Designing a minibinder against ribosomal protein bS6

The target is the small ribosomal subunit protein bS6 from Alphaproteobacteria. The site considered here spans its β-strands and neighboring loops, and the binder is a helical miniprotein of 93 residues.

Target sequence: MPLYETVIIARQDISTQQVETLTENMSSFITDGGGTVAKVENWGLRNLAYKIKKNRKGHYVLLNLDTPVDAMKEMERNLLLNEDVLRHMTIRVEELEEGDSVMLQSRSARPERRRDSDDDDDTAKSAKSSDEDKSDEKTDEGEE

Starting binder sequence: GREREREERRRKEQILREALEDMEQEIFALQDAGEPQELLRDVYEALRRAKFGLEEEFGRAGLEAFERIAREYLQNFKRIVREKIREFRREHQ

All structures, and all verdicts on how a change affects binding, are computational predictions rather than measurements. Each mutant is made from and compared with the reference, the best design so far.

What does Q25→R do in the binder's first helix? It is disfavored by the calculation. Neither the starting design nor this mutant can be placed reliably on the target, so contacts cannot explain the result.

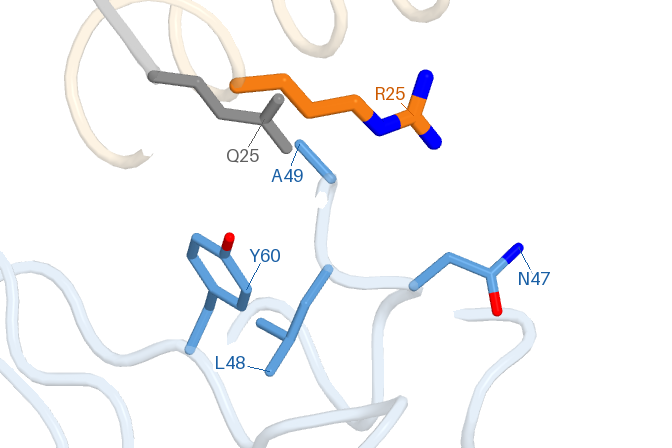
Q25→R near target N47, L48, A49 and Y60, with the old side chain in gray, the new one in orange and target residues in blue. Each close-up shows one of several predicted models, with close polar atoms joined by dashes; a bond that most other predictions lack is treated as absent in the text.

How does R41→W fare in the second helix? It is predicted to weaken binding. A large aromatic ring replaces a positive charge, but its partners are unknown because the binding arrangement remains uncertain.

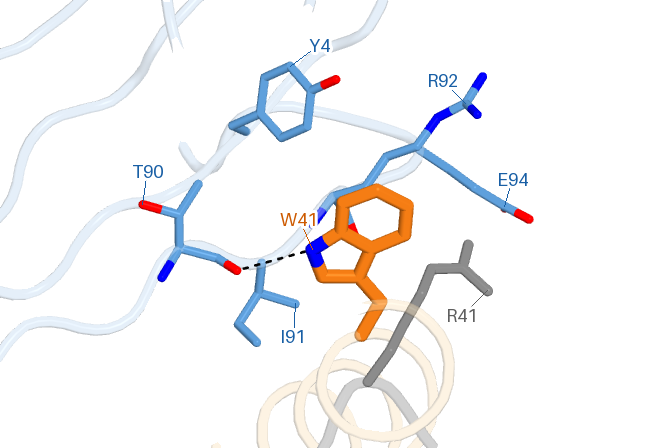
R41→W beside target T90, I91 and R92.

What about R48→W, further along that helix? This change is predicted to be harmful. Again, neither side chain has trustworthy contacts to compare.

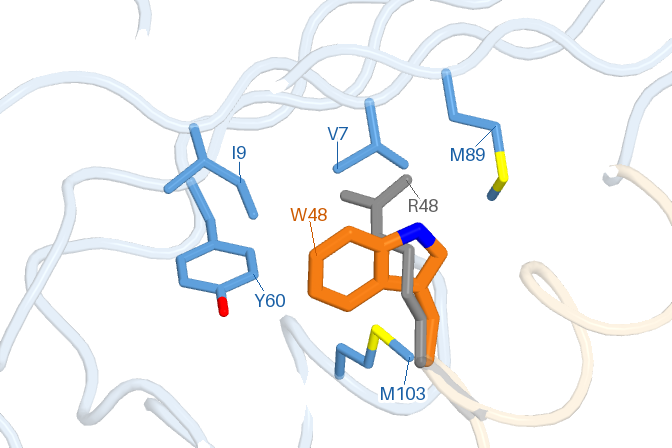
R48→W near target V7, Y60 and M89, with the old binder overlaid on the new pose.

And the smaller, polar replacement R48→N? The calculation disfavors it too, still without a dependable placement. Two very different substitutes both rank lower, which hints that arginine itself is useful here. The starting design remains the reference.

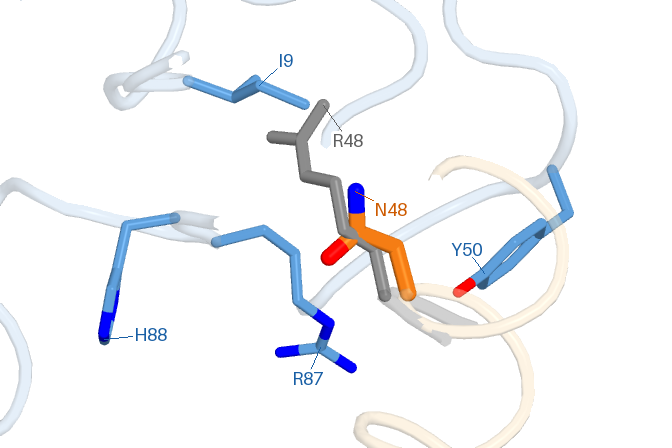
R48→N near target Y50, R87 and H88, with the old binder overlaid on the new pose.

What follows from E21→A in the first helix? It is predicted to strengthen binding greatly. The binder now has a credible placement, with its A21 against target R46 and Y60. The glutamate's contacts are unknown, but a reasonable inference is that a methyl group fits where a longer, charged side chain could not, letting the helix sit close. This mutant becomes the reference.

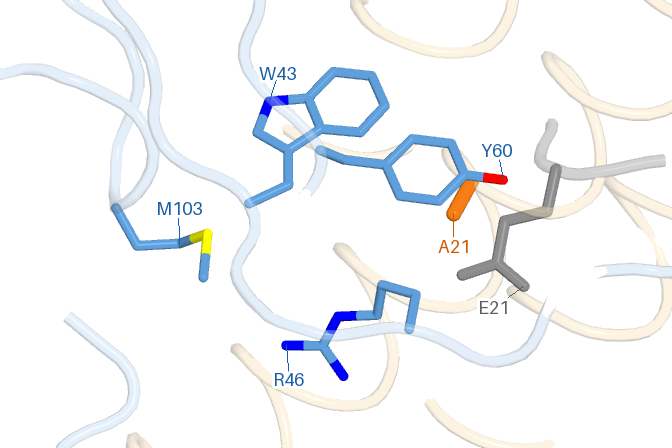
E21→A among target W43, R46, Y60 and M103.

What is the effect of E55→F in the second helix? It is predicted to destabilize the complex severely. Binder E55 rests against target S101, whereas with phenylalanine the whole binder loses its reliable placement. That contact alone does not explain so large a drop, and the reference keeps E55.

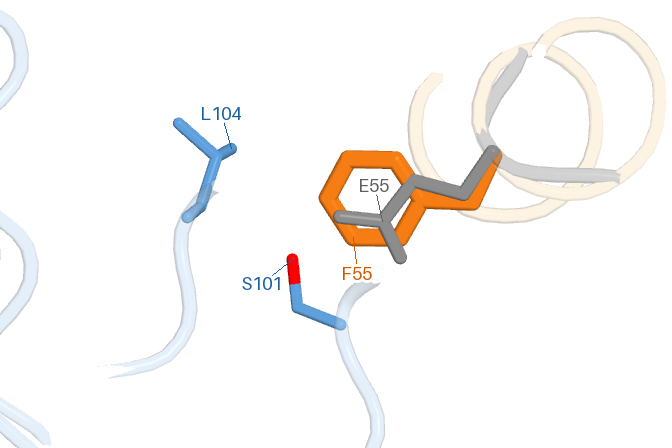
E55→F near target S101 and L104, with the mutant overlaid on the earlier pose.

How does the charge reversal E45→K turn out? It is disfavored by the calculation and is not kept. In the second helix, E45 only grazes target V93 and E94. Lysine brushes just E94, and the binder shifts. Such faint contacts leave the loss unexplained, but they show that a nearby acid does not guarantee a salt bridge.

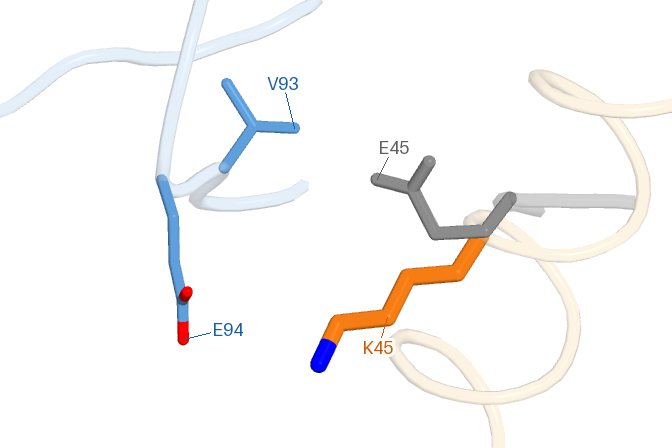
E45→K beside target V93 and E94.

What happens with E18→Q in the first helix? The change is predicted to stabilize the complex. E18 forms a salt bridge with target R46. Glutamine instead lies against target N47 and hydrogen bonds to its backbone, as the binder repositions. An amide can donate as well as accept hydrogen bonds, which may suit this stretch of backbone better than a carboxylate does. Q18 joins A21 in the reference.

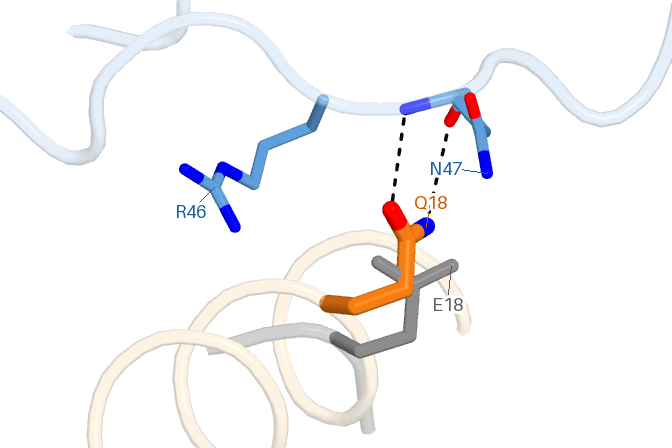
E18→Q beside target R46 and N47.

What does E24→L do in the same helix? It is predicted to be helpful. Glutamate lies against target V7 and W43, and leucine keeps both while also reaching Y60. This nonpolar, aromatic patch probably prefers a hydrocarbon to a charge that must shed water. Nearby, binder Q25 trades its hydrogen bond to target Y60 for packing and hydrogen bonds with Y50, while binder Y44 loses touch with target V93. L24 is carried forward with A21 and Q18.

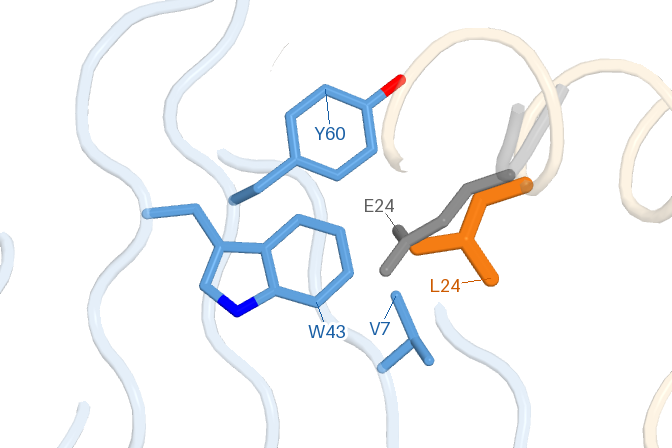
E24→L among target V7, W43 and Y60.

How does the first helix take R17→P? Predicted binding is about the same, so the reference stands. Both residues contact target W43, R46 and M103. Proline gives up a hydrogen bond to target Q105 but removes a positive charge close to R46, which binder Q18 now touches. Binder E55 also nears the like-charged target E97. These effects may cancel, although proline generally strains a helix.

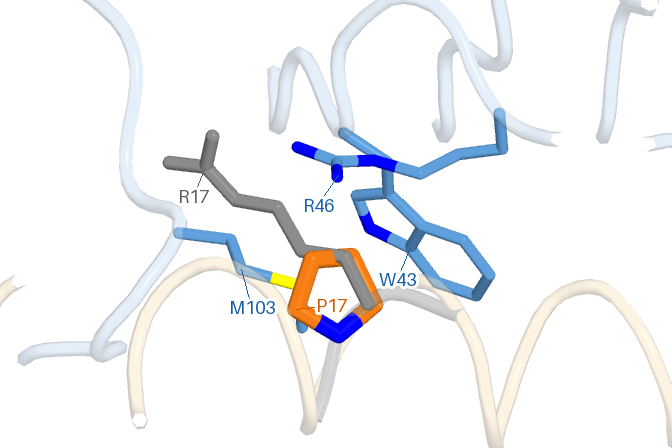
R17→P near target W43, R46 and M103, with the old binder overlaid on the new pose.

What comes of E55→Y? It is predicted to be harmless, with no gain to keep. In the current reference, E55 touches target V102 and sits near the like charge of target E41. Tyrosine meets target M103 instead, and the binder moves: its K51 settles against target E97, its L16 loses V102 and M103, and its R17 loses M103. Phenylalanine was tried on an earlier reference, so the contrast cannot be credited to tyrosine's hydroxyl alone.

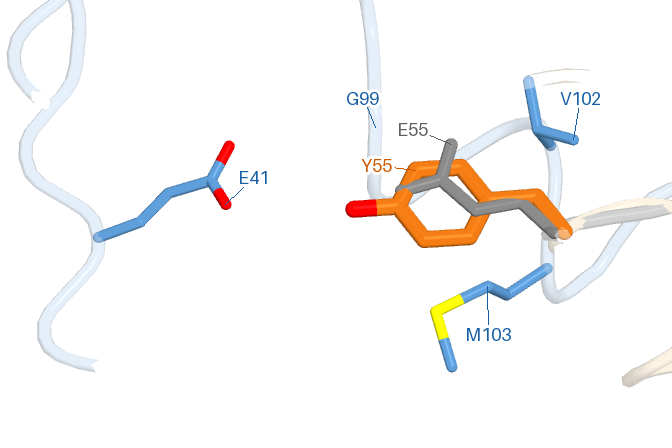
E55→Y near target E41, V102 and M103, with the old binder overlaid on the new pose.

Where does Q14→R in the first helix lead? The calculation has no real preference, and Q14 stays. A hydrogen bond to target R46 gives way to a salt bridge with target D136, plausibly an even exchange of polar contacts.

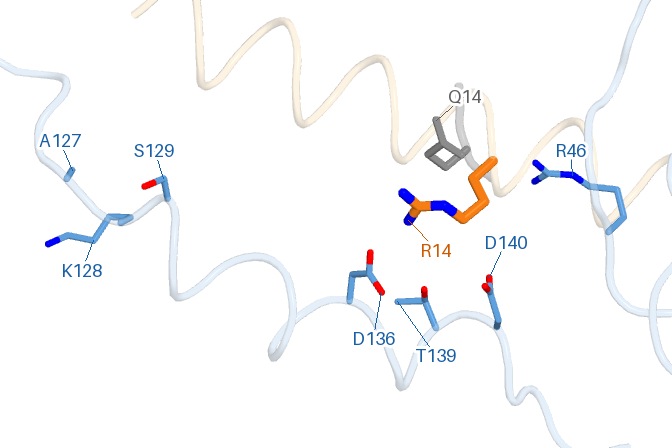
Q14→R with target R46, K128 and D136.

What about shortening a first-helix side chain with Q31→N? Predicted binding holds steady, and the reference is retained. Glutamine hydrogen bonds to the backbone of target H88, while asparagine leans on M89. Binder L20 and Y44 lose contact with target M103 and V7, respectively, and binder Q37 loses its hydrogen bond to the target T90 backbone. The contacts do not explain why these losses cost so little.

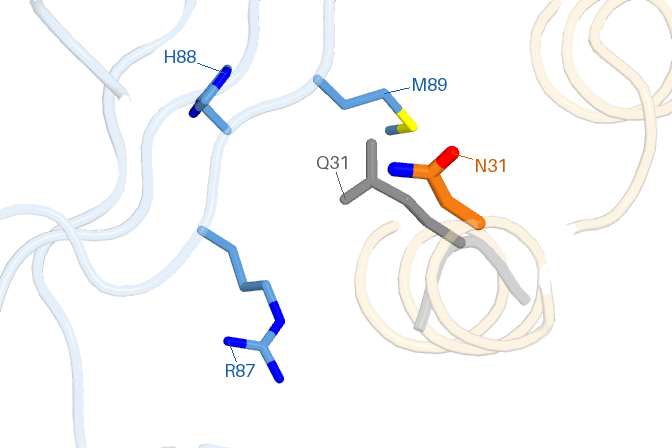
Q31→N beside target R87, H88 and M89.

How does R41→I compare? It comes out level in the calculation and is not adopted. Arginine touches target I91 and hydrogen bonds to the backbone of R92. Isoleucine keeps only the I91 contact as the binder shifts, suggesting that the hydrogen bond is dispensable.

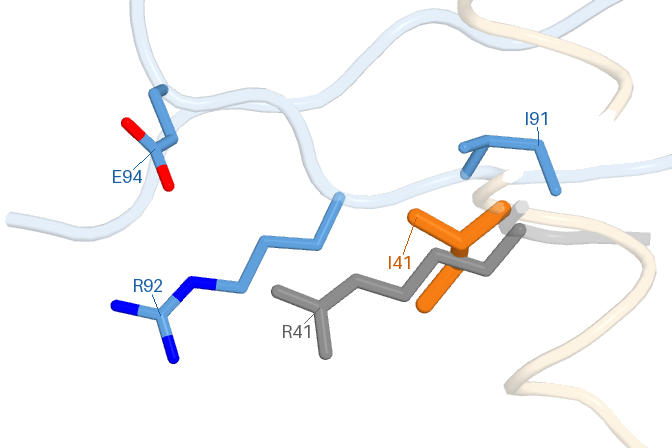
R41→I beside target I91, R92 and E94.

What if an acid is introduced with Q14→E? The complex is predicted to be about as stable, so the reference is unchanged. The hydrogen bond to target R46 becomes a salt bridge, and binder R41 gains contact with target R92. With neutral, positive and negative residues ranking alike, charge seems to matter little at binder position 14.

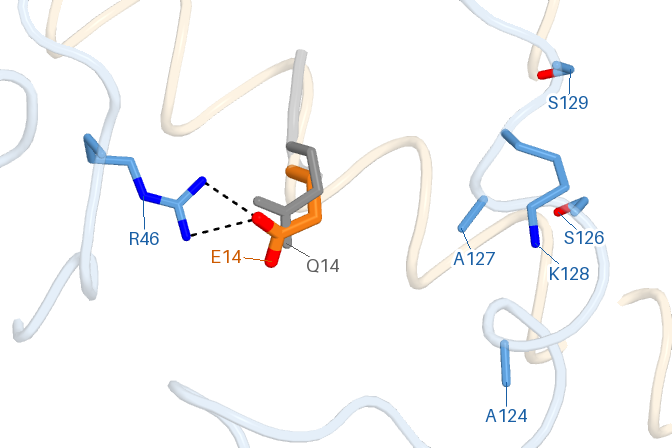
Q14→E with target R46, A127 and K128.

What does the longer acid of D32→E do in the first helix? It is neither favored nor disfavored by the calculation, and D32 stays. Both acids form a salt bridge with target R87, which may be what counts. Glutamate adds packing against R87, and binder R41 against target R92, without evident benefit.

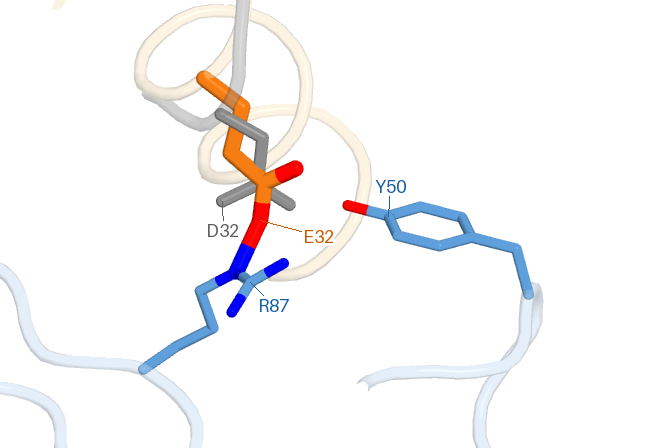
D32→E beside target Y50 and R87.

How does E55→Q fare? Predicted binding is essentially unchanged, and the mutant is set aside. Glutamine removes the like-charge pairing with target E41 and touches target L104 instead of V102. The binder also shifts, bringing its K51 close to target K39, so one repulsion may simply replace another.

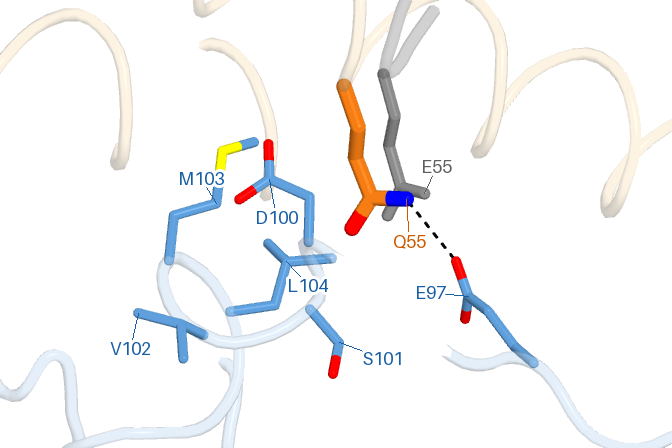
E55→Q near target V102, M103 and L104, with the old binder overlaid on the new pose.

Which design ranks highest overall? It is the one combining E21→A, E18→Q and E24→L, which the calculation strongly favors over the start and places on the target with confidence.

Its sequence: GREREREERRRKEQILRQALADMLQEIFALQDAGEPQELLRDVYEALRRAKFGLEEEFGRAGLEAFERIAREYLQNFKRIVREKIREFRREHQ

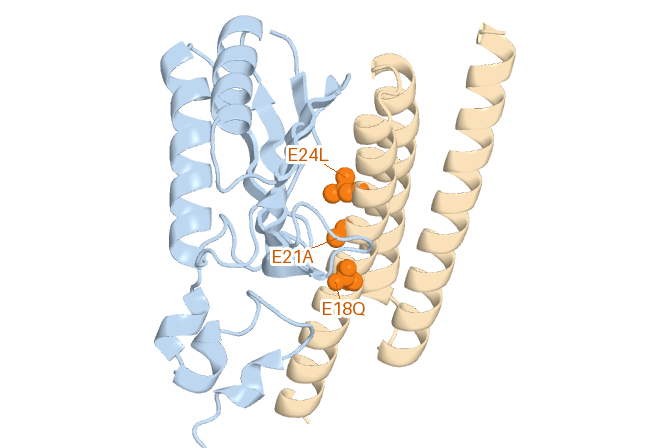
The whole final complex, with the target in pale blue, the binder in pale orange and the side chains that differ from the start as orange spheres.

What, then, does this target want from a binder? The predictions favor uncharged residues at the center of the first helix's contact face. They prefer a small side chain at position 21 against target R46 and Y60, a hydrophobic one at 24 against V7, W43 and Y60, and an amide at 18 for the N47 backbone.

Around that center, the model sets binder Q25 along the target loop from L48 to Y50, pairs an acid at binder position 32 with target R87, and bridges binder R48 to target E5. Other modelled contacts were never tested by a change: binder F28 against target V7, I9 and M89, binder L16 and L20 against target M103, binder Y44 against target E5, V7 and I91, and binder K51 with target E41 and E97.

Binder positions 14, 17, 31, 41 and 55 tolerate the substitutes tried on the best design. The predictions argue against glutamate at 18, 21 or 24, even with the target's positive R46 nearby. They also disfavor Q25→R, R41→W, R48→W, R48→N, E45→K and especially E55→F, though each was judged only on an earlier reference, and most without a reliable structure.